A binder for this site on a bacterial pyridoxamine 5'-phosphate oxidase N-terminal domain-containing protein faces a mixed surface. Oily and aromatic side chains lie among charges and exposed backbone, and burying polar groups without giving them partners costs energy.

Target: MVSISAPVQTLLGTDAVAHCWTMNKNGTPQVSVVWVIAQGDEILFGTDAHSQKALNLRRDPKVVLSIKDTERNERGYQRHLVIRGTARIEVGPDPALMDQLARKYTGLTHHPLALRDSPTCAVVRVTIDRISGVGPWIDEIDLTESLERVPQLS

Starting 76-residue minibinder: GKLGLTPEEKERLIRVAEQFADEYDSLDYMLAMLVLFRKKLPKEDFERFYDEVFKGVNKDFTPEEILARIKKFLNR

This is the structural model for those sequences.
């Protein structure tokens, strides 16, 4: 189990959206946008139980979350967090979590899309298997050297 | 304008909203548009945006339906 470090907790506490990568049945990746929050050492997001990402995660629970930070490192590379994890899905209304996400990302008191009360609301809980990316995500050591050889990020 | 946005800013927002509507499913589109406009509008204007664009919206709305409401909101 990988613990969430203070810099990771700080980034996850912002309104930065996450790109969620799941695997389609035919082996191609599916990318979507999710609102995330840390709870203990897990990362949570909400979706609809019938969404493509939910269908994918039921078949293959491997998930990757990518979150862009607003900062660049001293070499000009865009800081970003990459979380590889294993997903569990709990279907059913979760008003408290949905409203917490809404407040974090929009300032609204309640989740805007009626998802919070929906019987098809699905909470995805991600157990962290590996953390990477450009930034101080592991032991507050800025991970810049391994990414010097990778393509430029957009 | 009523929103404090120039015509050029409104046009750019419409283009971004159109691009996202082609690429994202309904839930993802709605989440992306909420964050985009929360960052672009003062709080009072964002609340009006939400009330007008997302009134009565549920999971069965399409990105195209939300986009039409966004265009109407920006062109008032």
């Amino acid at each position: 189990m990988v613990s969430i470090s203070a810099p990771v907790q700080t980034l996850l506490g912002t309104d930065a959206v996450a790109h969620c990568w799941t695997m389609n049945k035919n082996g191609t990746p599916q990318v979507s946008v999710v609102w995330v929050i840390a709870q203990g050492d897990e990362i949570l997001f909400g979706t609809d139980a019938h969404s493509q990402k939910a269908l994918n995660l039921r078949r293959d629970p491997k998930v990757v979350l990518s979150i862009k930070d607003t900062e660049r490192n001293e070499r000009g590379y865009q800081r970003h967090l990459v979380i590889r994890g294993t997903a569990r899905i709990e279907v059913g209304p979760d008003p408290a979590l949905m409203d917490q996400l809404a407040r974090k990302y929009t300032g609204l008191t309640h989740h805007p899309l009626a998802l919070r009360d929906s019987p098809t609301c699905a909470v995805v809980r991600v157990t962290i298997d590996r953390i990477s990316g450009v930034g101080p995500w592991i032991d507050e050591i800025d991970l810049t050297e391994s990414l010097e050889r990778v393509p430029q990020l957009s | 304008g009523k929103l404090g946005l120039t015509p050029e800013e409104k046009e750019r927002l419409i283009r971004v909203a159109e691009q996202f509507a082609d690429e994202y499913d309904s839930l993802d589109y709605m989440l992306a548009m909420l964050v985009l406009f929360r960052k672009k509008l003062p709080k009072e204007d964002f609340e009006r945006f939400y009330d007008e664009v997302f009134k009565g919206v549920n999971k069965d709305f399409t990105p195209e339906e939300i986009l039409a409401r966004i265009k109407k909101f920006l062109n008032r």

All structures here are models, and the effects on binding are estimates that no experiment has checked. Mutations are always in the binder, and the residues it touches are the target's. Each mutant is built on the running best, initially the starting design, and compared with it. Only improvements are carried forward.

What happens with V35P and K55Y? Binder Val35, in helix 2, rests on the target's Val17, Trp35 and Tyr105, while loop residue Lys55 has no steady partner.

Result: The pair is predicted to be helpful and is kept. Pro35 retains valine's contacts, while Leu31 gains a backbone hydrogen bond to Trp35 and Arg38 bonds to Lys104's backbone. Proline may adjust the helix favorably, though its effect is not isolated.

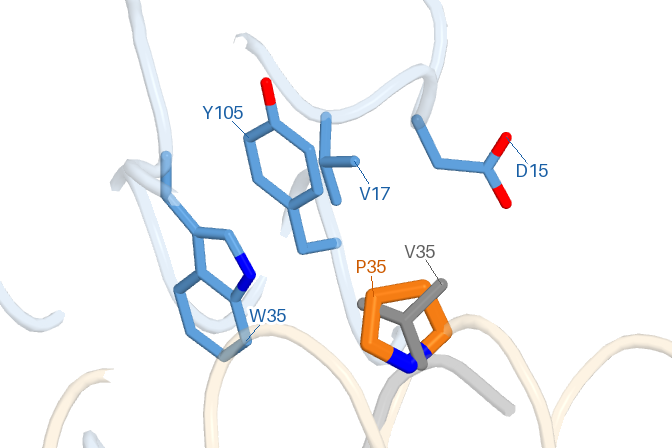
V35P beside Val17, Trp35 and Tyr105, with the old side chain gray, the new orange and target residues blue. Only one of the repeated predictions is pictured each time, with dashes for its possible hydrogen bonds; the text counts only contacts that most of the models share.

How do M30I and K59S fare? Met30, in helix 2, lies against Pro112 and Leu113; loop residue Lys59 grazes Asp48 and Thr120.

Result: They are predicted to be harmful. Ile30 keeps the same partners, and Ser59 brushes Leu113. The contacts leave the decline unexplained.

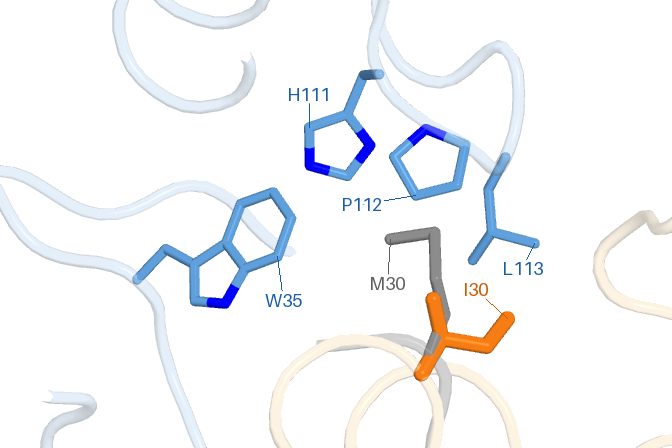
M30I beside target Pro112 and Leu113.

What about R38Q with F46V? Arg38, in helix 2, forms a salt bridge with Asp15 and hydrogen-bonds to the backbone of Lys104 and Tyr105. Phe46, in helix 3, covers Thr106 and Leu108.

Result: Predicted to be very harmful, these mutations yield no reliable complex. Glutamine lacks arginine's charge and valine lacks phenylalanine's reach, so either could be responsible.

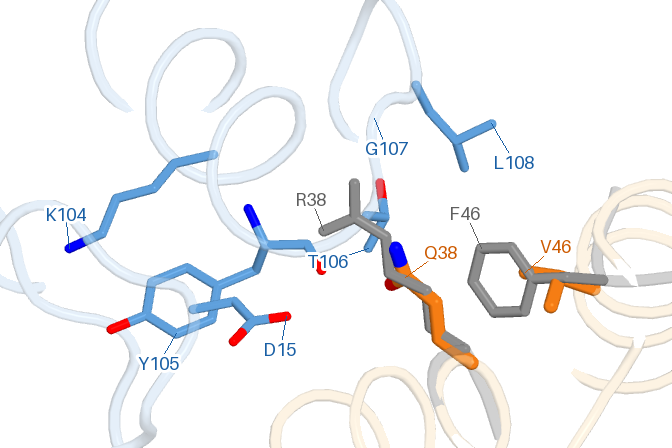
R38Q and F46V near target Asp15, Thr106 and Leu108.

What follows from M30I, A32L, N58F and K59L? Met30 meets Pro112 and Leu113, Ala32 meets Val33, Asn58 skims Ala114, and Lys59 skims Asp48.

Result: The combination is predicted to be harmful. Leu32 keeps Val33, and Phe58 and Leu59 settle against Ala114 and Asp48, but Ile30 loses Pro112. Covering a carboxylate with leucine may also be costly.

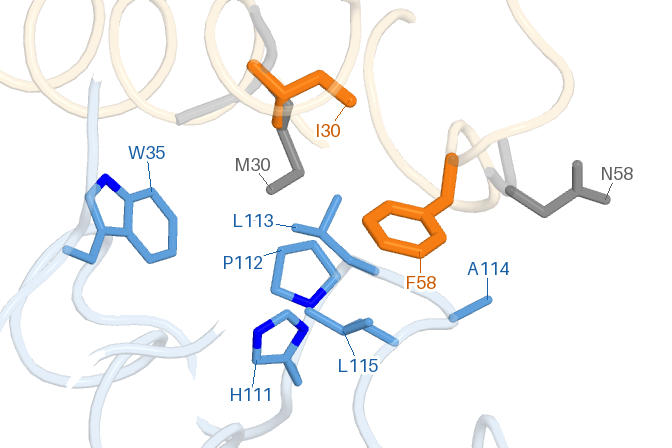
M30I and N58F beside target Pro112, Leu113 and Ala114.

What do P35A and Y50V do? Pro35 sits on Val17, Trp35 and Tyr105, and Tyr50, in helix 3, on Leu108 and Pro112.

Result: They are predicted to be harmless, and the running best stands. Ala35 makes only faint contact, Val50 keeps Leu108, and Arg38 loses its salt bridge. New contacts from binder Leu34 and Phe54 to Leu113 may compensate.

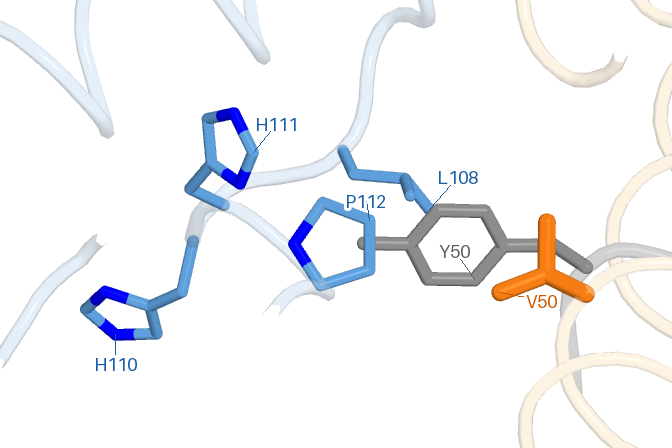
Y50V beside target Leu108 and Pro112.

How does a mutant with F46I and Y50E compare? Both original rings touch Leu108, with Phe46 also on Thr106 and Tyr50 on Pro112.

Result: The change is predicted to be very harmful, leaving the binder's placement uncertain. A carboxylate probably suits this oily patch poorly, and isoleucine may not fill the ring's place.

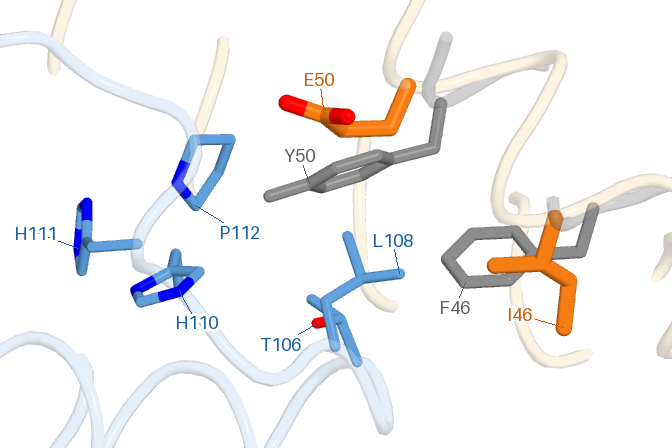
Y50E and F46I near target Thr106, Leu108 and Pro112.

Where do F46L and K59L lead, given that Phe46 covers Thr106 and Leu108 while Lys59 hardly reaches Asp48?

Result: These are predicted to be harmful. Leu46 only grazes Thr106, and Leu59 presses on Asp48. Lost packing and a shielded charge are both plausible causes.

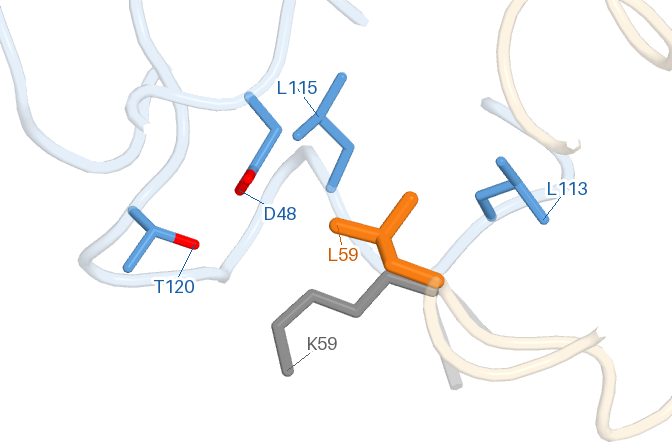
K59L beside target Asp48 and Thr120.

What if Y50L accompanies K59P? Tyr50 lies on Leu108 and Pro112, and Lys59 skims Asp48 and Thr120.

Result: The pair is predicted to be very harmful, and no dependable binding mode emerges. Since valine is tolerated at position 50, losing the ring seems an insufficient explanation; leucine's shape or proline's constraint on the loop may matter.

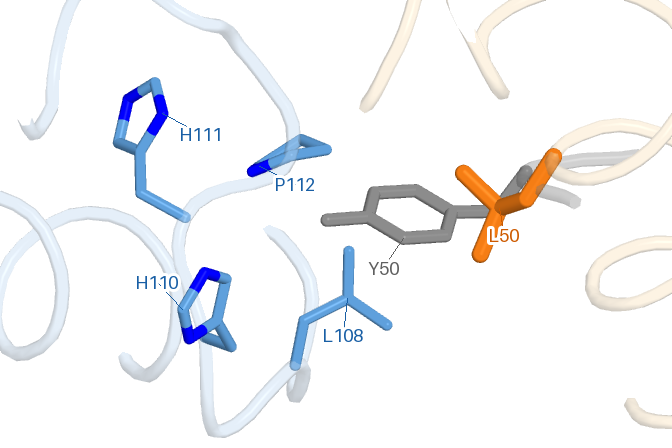
Y50L beside target Leu108 and Pro112.

What comes of L27W, M30G, R38M and F46H? Leu27, in helix 2, touches Thr47, Met30 meets Pro112 and Leu113, Arg38 pairs with Asp15, and Phe46 covers Thr106 and Leu108.

Result: Together they are predicted to be very harmful. Trp27 reaches Leu113 and Leu115, but Gly30 loses contact, Met38 offers only packing, and His46 scarcely meets Thr106. The losses probably outweigh tryptophan's added surface.

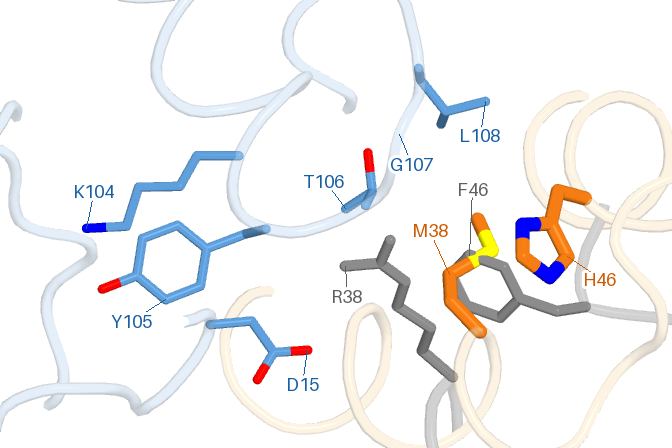
R38M and F46H near target Asp15, Thr106 and Leu108.

How do D28L and L34F perform? In helix 2, Asp28 forms a salt bridge with Lys53, and Leu34 fits against Trp35 and Thr106.

Result: They are predicted to be very harmful, with no trustworthy complex. Leucine cannot keep the charge pair, and phenylalanine may crowd Trp35.

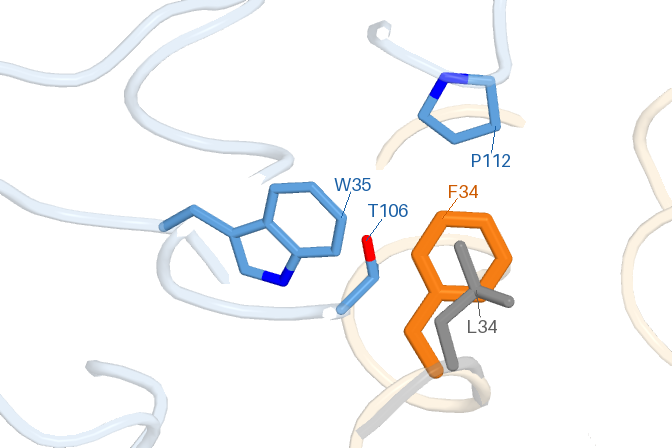
L34F, overlaid on the earlier design's pose, beside target Trp35, Thr106 and Pro112.

What about D25L, M30S, L34Q and V57Y? Loop residues Asp25 and Val57 brush Ser51 and Ala114 respectively, Met30 covers Pro112 and Leu113, and Leu34 meets Trp35 and Thr106.

Result: This set is predicted to be very harmful, and the binder finds no clear position. Making two oily contact residues polar is a likely cause.

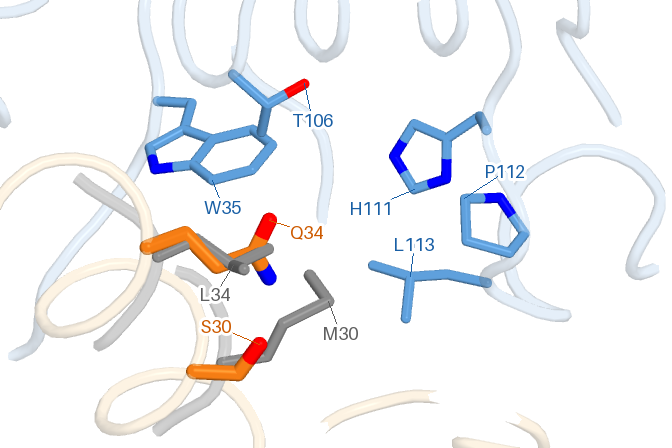
L34Q and M30S near target Trp35, Pro112 and Leu113.

What is the effect of L27M, P35V, N58K and N75A? Leu27 touches Thr47, Pro35 rests on Val17, Trp35 and Tyr105, Asn58 grazes Ala114, and Asn75, in helix 4, has no regular partner.

Result: It is predicted to be very harmful. Met27 shifts to Leu115, while Lys58 and Ala75 make no lasting contact. Val35 keeps proline's partners, but Arg38 loses the Lys104 bond that arrived with proline, suggesting that position 35 influences its neighbor.

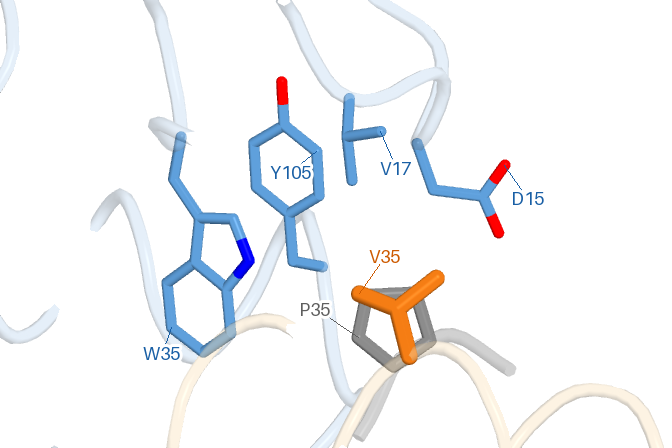
P35V beside target Val17, Trp35 and Tyr105.

How do L27R, K39R, E52Q and F54I fare? Leu27 touches Thr47 and Lys39 just reaches Asp15, while Glu52 and Phe54, in helix 3, lack steady partners.

Result: Predicted to be helpful, all four join the running best. Arg39 forms a salt bridge with Asp15, Arg27 lies along Leu113, Ile54 brushes Pro112, and Gln52 stays free. The added charge pair may contribute, though no mutation is isolated.

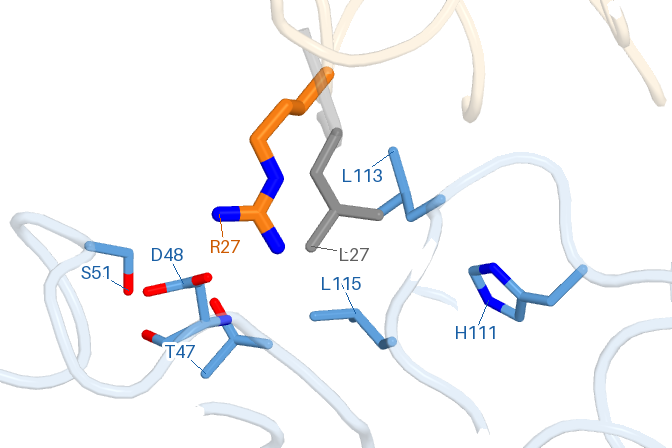
L27R near target Thr47 and Leu113.

What happens with R27L and Y50V? Arg27 lies on Leu113, and Tyr50 now touches Leu108 and hydrogen-bonds to His110's backbone.

Result: The pair is predicted to be harmless and is not adopted. Leu27 meets Thr47 and Leu115, and Val50 keeps Leu108 without the hydrogen bond. Neither Arg27 nor Tyr50 appears essential.

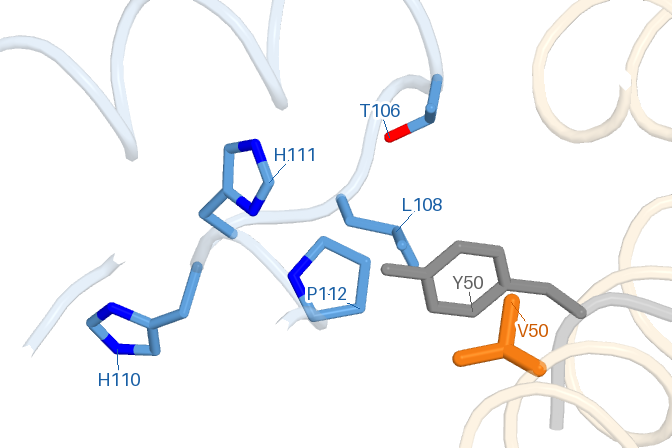
Y50V beside target Leu108 and His110.

What do L5I and M33A bring? Neither Leu5, in a loop, nor Met33, in helix 2, consistently touches the target.

Result: They are predicted to be helpful and are carried forward. The new residues also stay off the target, so contacts do not explain the gain; the binder's own packing may change.

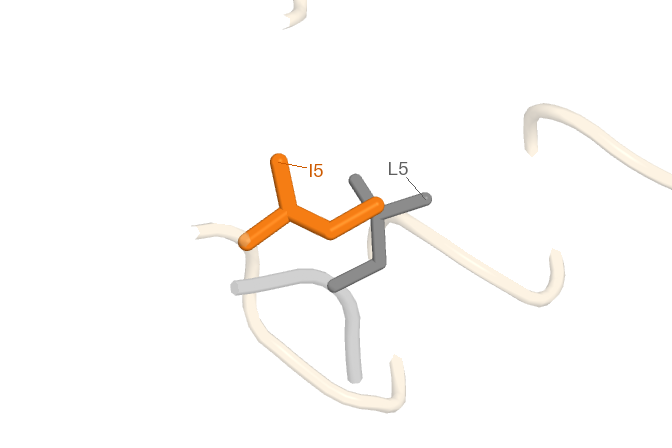
L5I, with no target residue close enough to draw.

Where do Y24K, P35Q, F46M and I54F lead? Loop residue Tyr24 hydrogen-bonds to His19 and touches Val33. Pro35 now meets Asp15 and Tyr105, Phe46 meets Thr106, and Ile54 skims Pro112.

Result: The combination is predicted to be very harmful and gives no convincing complex. Removing two aromatic rings and lengthening residue 35 could each disturb the fit.

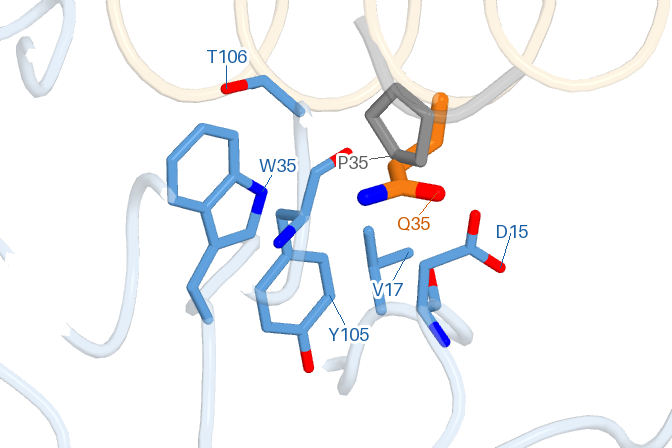
P35Q, overlaid on the earlier design's pose, near target Asp15, Val17 and Tyr105.

What about P35K with E47D? Pro35 sits against Asp15 and Tyr105, and Glu47, in helix 3, grazes Leu108.

Result: These are predicted to be very harmful, with the binding geometry unresolved. Despite the nearby Asp15, lysine may be too long for this spot, although E47D could share the blame.

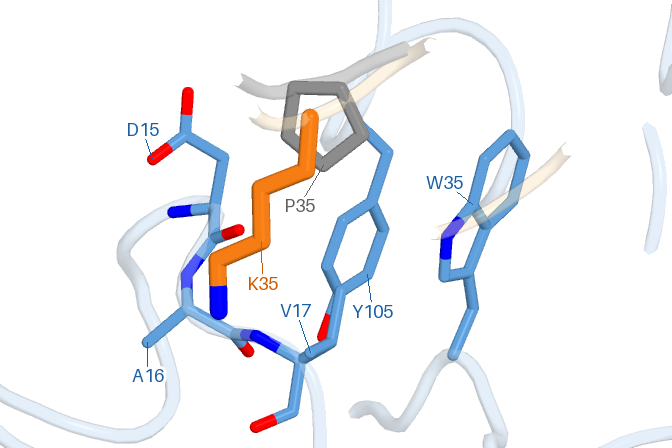
P35K, overlaid on the earlier design's pose, near target Asp15, Trp35 and Tyr105.

How does a mutant with Y24W and L34I compare? Tyr24 engages His19 and Val33, and Leu34 touches Trp35, Thr106 and Pro112.

Result: Both are kept, as together they are predicted to be helpful. Trp24 gives up the hydrogen bond but spreads across His19, Val31, Ser32 and Val33, while Ile34 retains Trp35 and Pro112. Broader coverage of the target's strands may explain the gain, though either mutation could contribute.

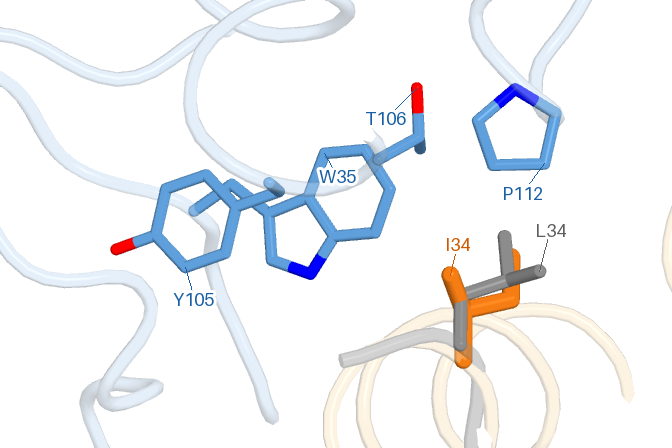
L34I beside target Trp35 and Pro112.

The best design overall carries L5I, Y24W, L27R, M33A, L34I, V35P, K39R, E52Q, F54I and K55Y. It is predicted to be far better than the start, with a confidently modelled interface.

Final design: GKLGITPEEKERLIRVAEQFADEWDSRDYMLAAIPLFRRKLPKEDFERFYDQVIYGVNKDFTPEEILARIKKFLNR

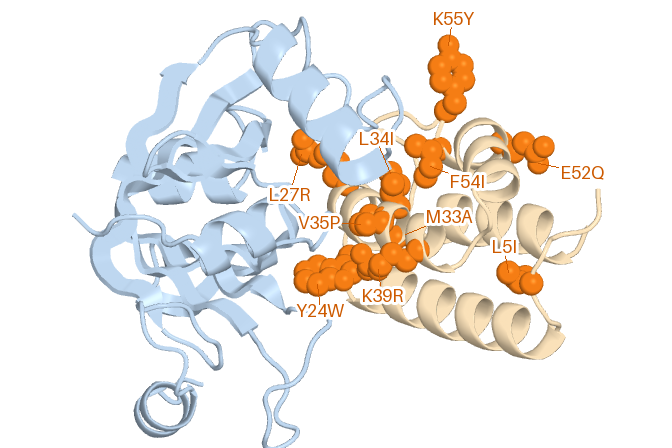
The final complex, with the target pale blue, the binder pale orange and side chains that differ from the start as orange spheres.

The predictions favor a binder that lays nonpolar side chains over the target's strands: a broad aromatic at 24 over His19 and Val33, leucine at 31 and a medium aliphatic residue at 34 against Trp35, and a compact residue, preferably proline, at 35. Asp28 hydrogen-bonds to Val33's backbone. Arginines at 38 and 39 pair with Asp15, and Arg38 also satisfies exposed backbone at Lys104 and Tyr105. Phenylalanine at 46 covers Thr106, while positions 27 and 50 allow some variety.

The predictions disfavor long polar residues at 35, aromatic or polar ones at 34, glutamate or leucine at 50, and replacing Asp28, Met30, Arg38, Phe46 or Lys59. Because mutations always come in groups here, each of these preferences is an inference.